The surface this binder covers is a mostly helical patch on a UPF0033 domain-containing protein from Sulfolobaceae, where methionines, alanines and other nonpolar residues lie alongside a few charged ones.

The target sequence: MEELNLLDLECPEPFMRVAAKLMKMKEGKLKVTFRDPKCDEMIMEAVKLMDCKVLEHSSNNGTFTLVLEKSNAPGNENKVQELGGC

The starting design, a 91-residue minibinder that meets the target with its third and fourth helices: GEEDILEIFRKLLDLLEEFLDEEDEEIFEKIVEQALNIRKGISDDENFNMRIMRLAITTLIEQMQIGKKEELKKLLKSFKDFIEEFLEANQ

Structure prediction before any mutation:
């Protein structure tokens, strides 16, 4: 799992780093740590636009932890669960 | 079309480089104008990378209006690097 430590950066730099990383990734998991709440909103908008799955999104003592999953096979990951789940 | 919007991004890169060197307020105003034109030119039916760029451009415009001088130069350098990555991803 790739990691981005963006704790020393202020908005919008954490967002730009996450967005650039997601643009280059084809698939996989990315863990991001950052502090700026405004960046949390921007990062989550980018995640929505790229249709990434959010595995963890938490904050502790002003530090945000975000775990994302980008899938290269859009009909694969959770579609089987939807068909089988209730 | 799409070639035109990529050329506009390259022009924005040139303005960013010039501003980082000279910090001329006329160049600053041109950057704001170019950013507004780019945001207006990216439609909702573009690919994910274009829509991400529209979000980044919107943030840049907001930060430039706040006017944090020392942080602004660092921000513009980071944004320049981001546009370079964007152009490579959309070649």

Nothing here is measured; structures and outcomes alike are computed predictions. Each mutant is made from the current lead, initially the starting design, and compared with it. All mutations are in the binder.

With lysine in place of Glu71, is the mutant a stronger binder than the current lead, or a weaker one?

Prediction: Neither; modelled binding is about the same. On helix 4, Glu71 lies near the like-charged target Glu10, and lysine turns that pairing into a salt bridge. Water may screen these charges enough that the reversal matters little.

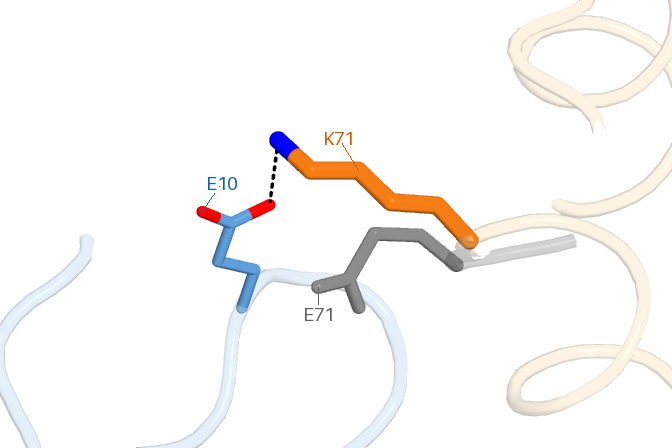
Lysine in place of Glu71 near target Glu10, with the old binder laid onto the new pose: old side chain gray, new one orange, target residues blue. Dashes in these pictures mark polar contacts in a single prediction; the text follows the consensus of the predictions, so the two can differ.

Suppose the budget covers only mutants that improve binding. Does methionine in place of Thr59 qualify?

Prediction: It doesn't; computed binding is flat. Thr59, on helix 3, rests against target Pro12 and Met42. Methionine keeps both and also reaches target Phe15, but the cost of ordering a flexible chain may offset the gain.

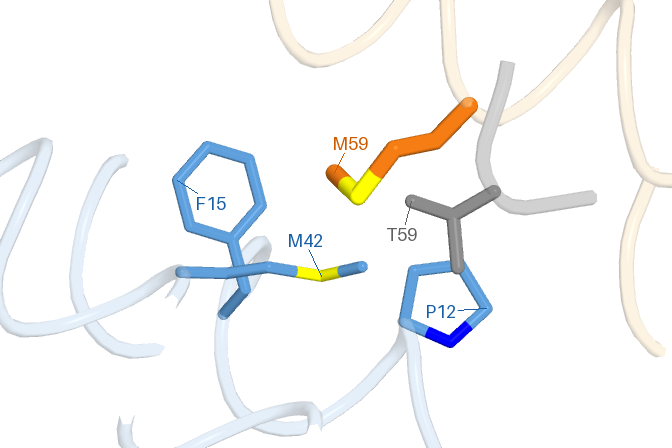
Methionine in place of Thr59, with target Pro12, Phe15 and Met42.

Does valine in place of Ile52 make a weaker or stronger partner for the target?

Prediction: Apparently neither. Ile52, on helix 3, nestles among target Met23, Ala46, Leu49 and Met50. Valine retains these and adds target Phe15, suggesting that a slightly smaller branched side chain serves equally well.

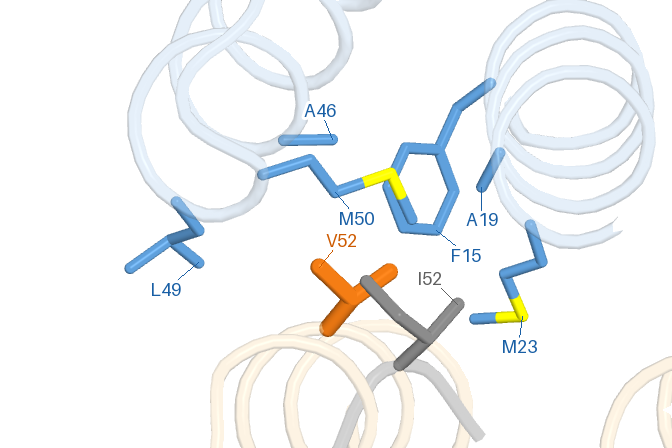
Valine in place of Ile52, with target Phe15, Met23, Ala46, Leu49 and Met50.

Would you expect arginine in place of Ala56, with leucine in place of Glu85, to loosen the binder's hold?

Prediction: Yes, the modelled hold loosens greatly. In the current lead, Ala56 on helix 3 touches target Phe15, and Glu85 on helix 4 forms a salt bridge with target Lys24. The mutant cannot be placed reliably on the target. A long, charged arginine may not fit where alanine sits, and leucine cannot form the bridge, but the two effects are not separated.

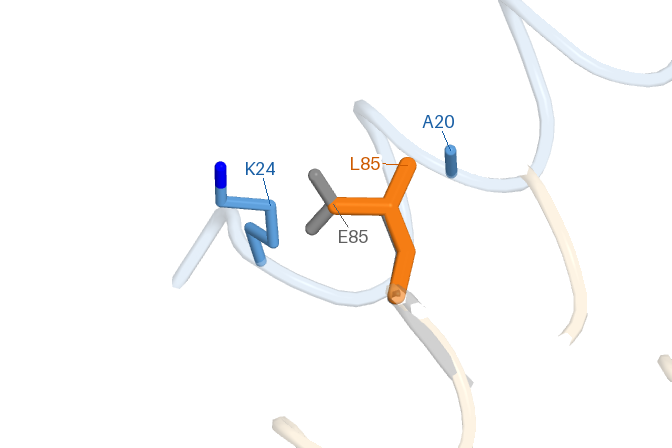
Leucine in place of Glu85 near target Ala20 and Lys24, with the mutant laid onto the earlier design's pose.

Classify the effect on affinity of tyrosine in place of Asn49, with tryptophan in place of Ala56: enhancing, neutral or detrimental?

Prediction: Detrimental, with a large computed loss. These helix 3 residues originally touch target Met23 and Phe15, respectively; the mutant has no dependable bound arrangement. Crowding at position 56 is a plausible cause, though neither mutation is tested alone here.

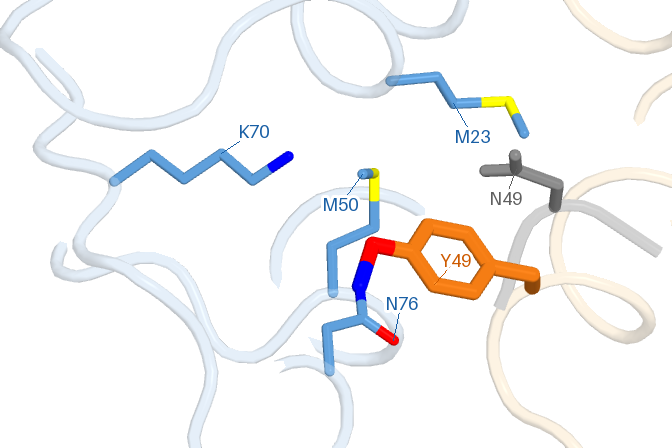
Tyrosine in place of Asn49, with target Met23 and Met50.

Which better describes the mutant with glutamate in place of Lys11 and lysine in place of Glu71: a stronger binder or a weaker one?

Prediction: Neither; it is expected to bind equivalently. Position 11, on helix 1, has no lasting target contact with either side chain. Lys71 removes the like-charge pairing with target Glu10 but only grazes it. Binder Leu55 picks up target Met42, without evident benefit.

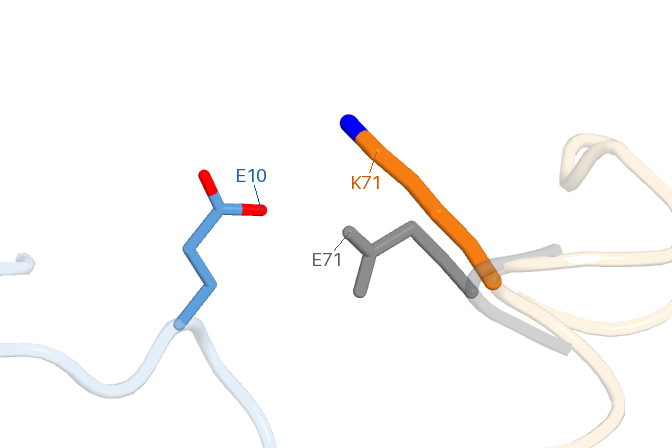
Lysine in place of Glu71 near target Glu10, with the old binder laid onto the new pose.

If only improved binding is worth paying for, does methionine in place of Leu75 qualify?

Prediction: No; modelled binding stays level. Both side chains lean on target Pro12 from helix 4, so one medium-sized hydrophobic residue seems to stand in for the other.

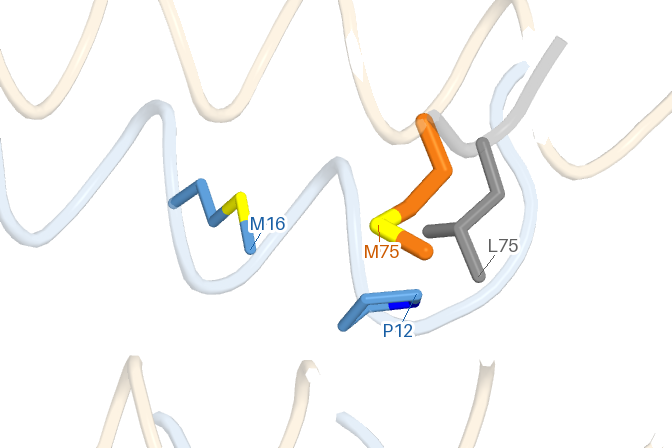
Methionine in place of Leu75, with target Pro12 and Met16.

Is the mutant with leucine in place of Phe82 a weaker or stronger partner?

Prediction: Stronger, by the computed result, and it becomes the current lead. From helix 4, leucine covers the same target residues as the ring: Met16, Ala19, Ala20 and Met23. Binder Leu75 now reaches target Glu13 and Met16, and binder Ser78 hydrogen-bonds to target Arg17, although binder Glu85 loses its bridge to target Lys24. The smaller side chain may let the helix settle more snugly.

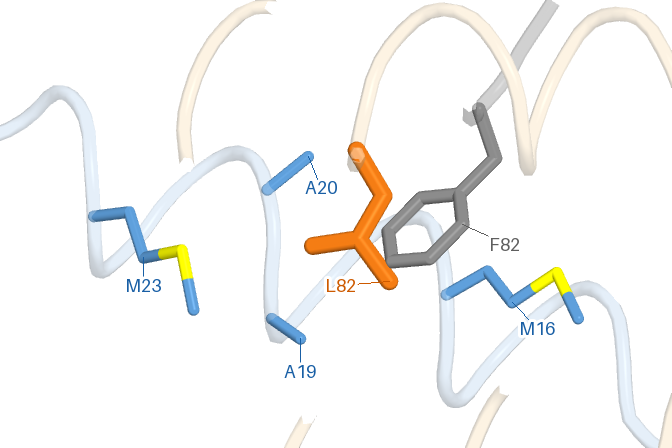
Leucine in place of Phe82, with target Met16, Ala19, Ala20 and Met23.

Would glutamate in place of Leu60, with arginine in place of Leu75, loosen the hold on the target?

Prediction: Yes, it is expected to loosen. On helix 3, Leu60 only brushes target Met16, whereas glutamate presses against it. Arg75 gives up leucine's contacts with target Glu13 and Met16 and scarcely reaches target Pro12. Charge beside a nonpolar surface and lost packing could both contribute.

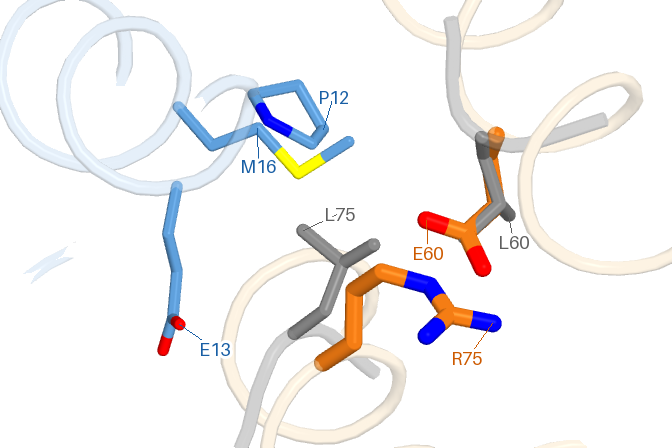
Arginine in place of Leu75 and glutamate in place of Leu60, with target Pro12, Glu13 and Met16.

Is tyrosine in place of Asn49, on its own, enhancing, neutral or detrimental for affinity?

Prediction: Enhancing, as modelled, and the mutation is kept. Like asparagine, tyrosine touches target Met23, while binder Phe86 loses its contact there. An aromatic ring probably suits methionine better than a small polar amide does. This points to tryptophan as the trouble in the earlier pairing, although the lead has since changed.

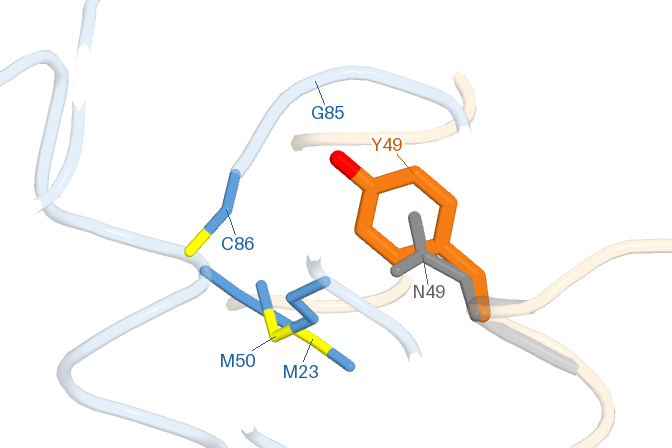
Tyrosine in place of Asn49, with target Met23, Met50, Gly85 and Cys86.

With proline in place of Phe48 and methionine in place of Leu55, is the binder stronger or weaker than the current lead?

Prediction: A stronger binder is expected, and both mutations carry forward. Pro48 keeps target Leu49 but gives up target Met50 and Gly84; Met55 retains target Phe15, Met42 and Glu45. Binder Tyr49 gains target Met50, and binder Phe86 regains target Met23. Proline may suit this early part of helix 3, or flexible methionine may fit better; neither can be credited alone.

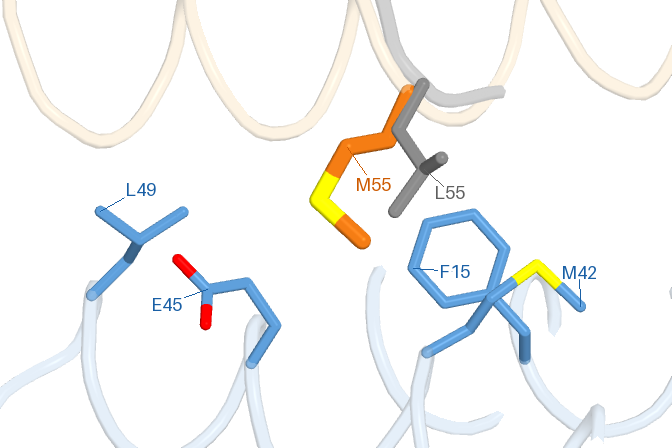
Methionine in place of Leu55, with target Phe15, Met42, Glu45 and Leu49.

On a budget reserved for better binders, does arginine in place of Lys74 earn a place?

Prediction: It doesn't; computed binding hardly moves. Lys74, on helix 4, already touches target Glu13. Arginine adds a salt bridge to it and a contact with target Leu9, perhaps too exposed to water to count for much.

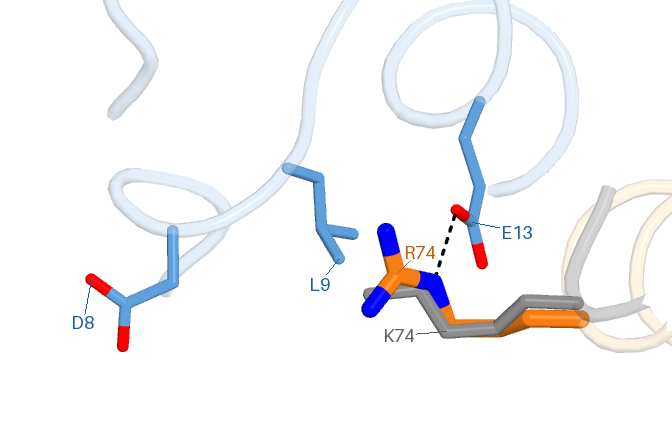
Arginine in place of Lys74, with target Asp8, Leu9 and Glu13.

Does leucine in place of the binder's Met50 give a weaker or stronger partner?

Prediction: Stronger, it appears, and this mutant becomes the current lead. Neither side chain at this helix 3 position keeps contact with the target, but binder Arg51 next door gains a salt bridge to target Glu45. The effect is presumably indirect, perhaps through a steadier helix.

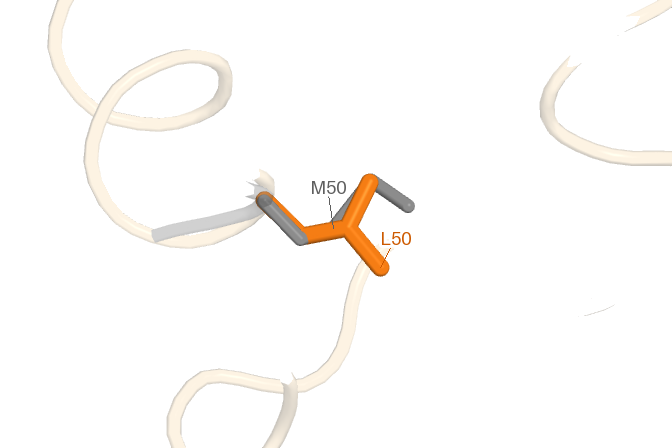
Leucine in place of binder Met50, with no target residue near enough to draw.

Would you expect glycine in place of Ala56 to loosen the hold?

Prediction: No, the modelled hold is essentially unchanged, and alanine stays. Alanine rests on target Phe15, whereas glycine only skims that residue and target Met16. Binder Leu82 also loses target Met16. Smallness may matter more here than the methyl group's contact.

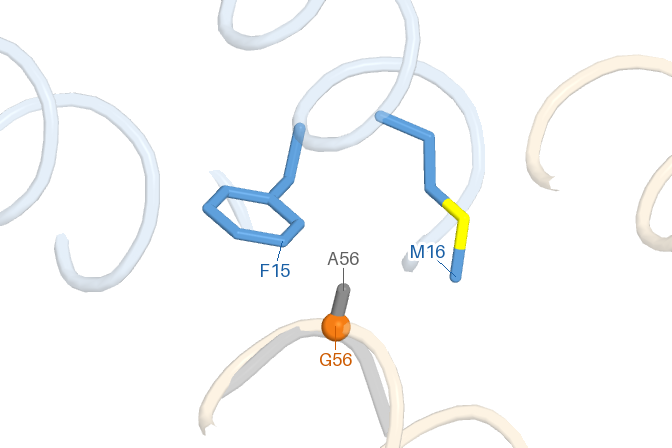
Glycine in place of Ala56, with target Phe15 and Met16.

Now that the current lead carries Leu50, how would you classify arginine in place of Lys74: enhancing, neutral or detrimental?

Prediction: Neutral for computed affinity. Arginine again adds a salt bridge to lysine's contact with target Glu13 and reaches target Leu9. An extra interaction need not bring a net gain.

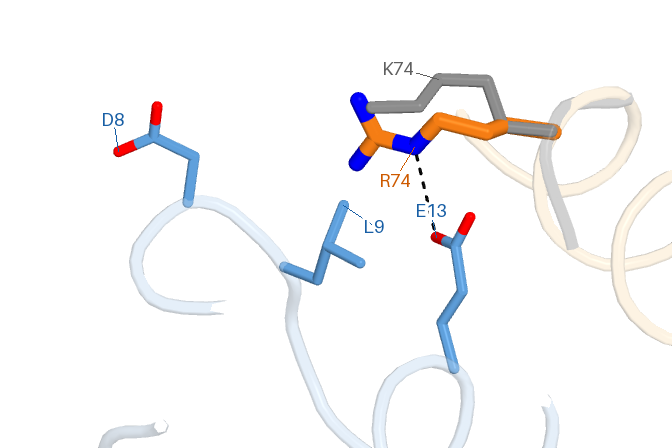
Arginine in place of Lys74, beside target Asp8, Leu9 and Glu13.

Which better describes the mutant with phenylalanine in place of Ile52: a stronger binder or a weaker one?

Prediction: A far weaker one, as modelled. The ring keeps target Met23, Ala46 and Met50 and gains target Phe15 and Ala19, but leaves target Leu49. Binder Ala56 and Thr59 now meet target Met16 as binder Leu82 loses it. Binder Arg51 loses its bridge to target Glu45, and binder Ser78 its packing against target Glu13. The ring seems too bulky to fit without shifting the interface.

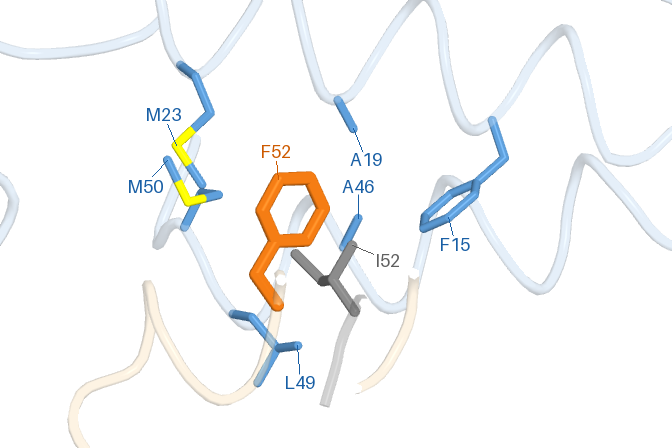
Phenylalanine in place of Ile52, with target Phe15, Ala19, Met23, Ala46, Leu49 and Met50.

If funds go only to improved binders, does histidine in place of Ala56, with leucine in place of Glu85, qualify?

Prediction: It doesn't; expected binding falls steeply. In the current lead, Ala56 touches target Phe15, and Glu85 lies against target Ala20 and Lys24. The mutant's placement is too uncertain to assign contacts. Crowding would explain every mutant that enlarges position 56, though each carries a second mutation and Leu85 may share the blame.

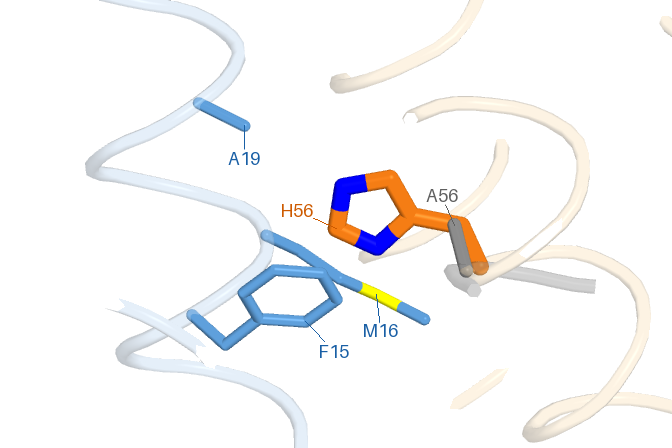
Histidine in place of Ala56, with target Phe15, Met16 and Ala19.

With aspartate in place of Arg51 and glutamate in place of Leu82, is the binder a weaker or stronger partner?

Prediction: Far weaker, it appears, with no trustworthy bound structure. Arg51, on helix 3, bridges to target Glu45 and touches target Leu49, while Leu82 covers target Met16, Ala19, Ala20 and Met23. Aspartate could repel target Glu45, and glutamate would put charge on a nonpolar patch; either might account for the loss.

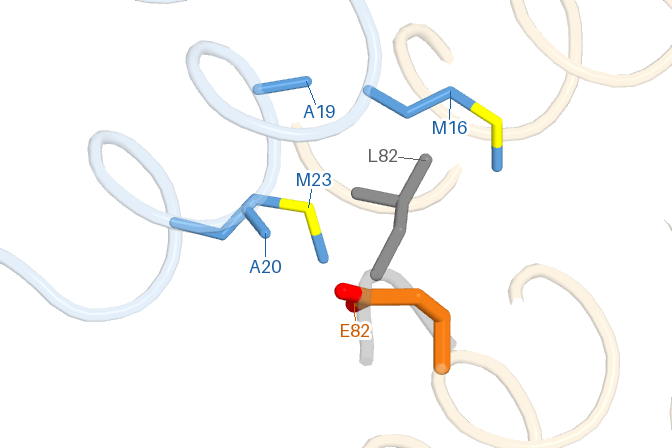
Glutamate in place of Leu82, with target Met16, Ala19, Ala20 and Met23.

Would methionine in place of Ile57 loosen the binder's hold?

Prediction: Yes, the computed hold loosens. Neither side chain, on helix 3, stays in touch with the target. Yet binder Arg51 loses its bridge to target Glu45, and binder Ala56 and Ser78 lose packing against target Phe15 and Glu13, respectively. Altered packing within the binder may displace its binding face.

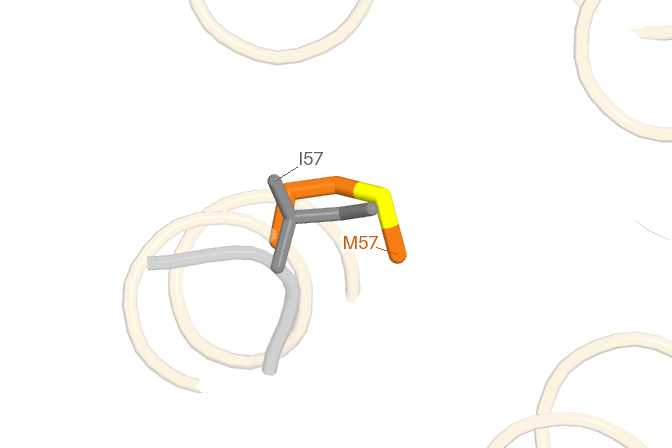
Methionine in place of Ile57, with no target residue near enough to draw.

The best design overall carries proline in place of Phe48, tyrosine in place of Asn49, leucine in place of Met50, methionine in place of Leu55 and leucine in place of Phe82. It is predicted to be far better than the starting design, and its interface is modelled with confidence.

Its sequence: GEEDILEIFRKLLDLLEEFLDEEDEEIFEKIVEQALNIRKGISDDENPYLRIMRMAITTLIEQMQIGKKEELKKLLKSFKDLIEEFLEANQ

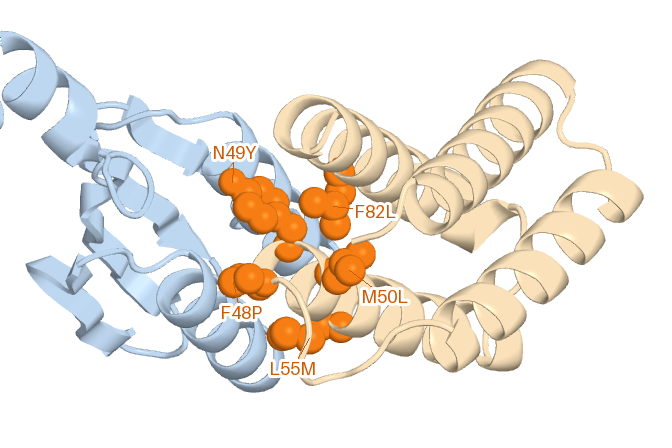
The whole final complex, with the target pale blue, the binder pale orange and side chains that differ from the start as orange spheres.

For this target, the predictions favor nonpolar side chains of well-matched size. On binder helix 3, that means isoleucine or valine at 52, tyrosine at 49 against target Met23 and Met50, and alanine or glycine at 56 opposite target Phe15. Binder Pro48 and Met55 are favored as a pair, with Arg51 placed to meet target Glu45. On helix 4, leucine is preferred to phenylalanine at 82, over target Ala19 and Ala20, and leucine or methionine serves at 75, against target Pro12. Away from the contact surface, binder Leu50 and Ile57 each fare better than methionine.

New salt bridges from binder positions 71 and 74 bring no predicted gain. The predictions argue against phenylalanine at 52 and, less certainly because the mutations come in pairs, against bulk at 56, an acid at 51, and charge at 60, 75 or 82.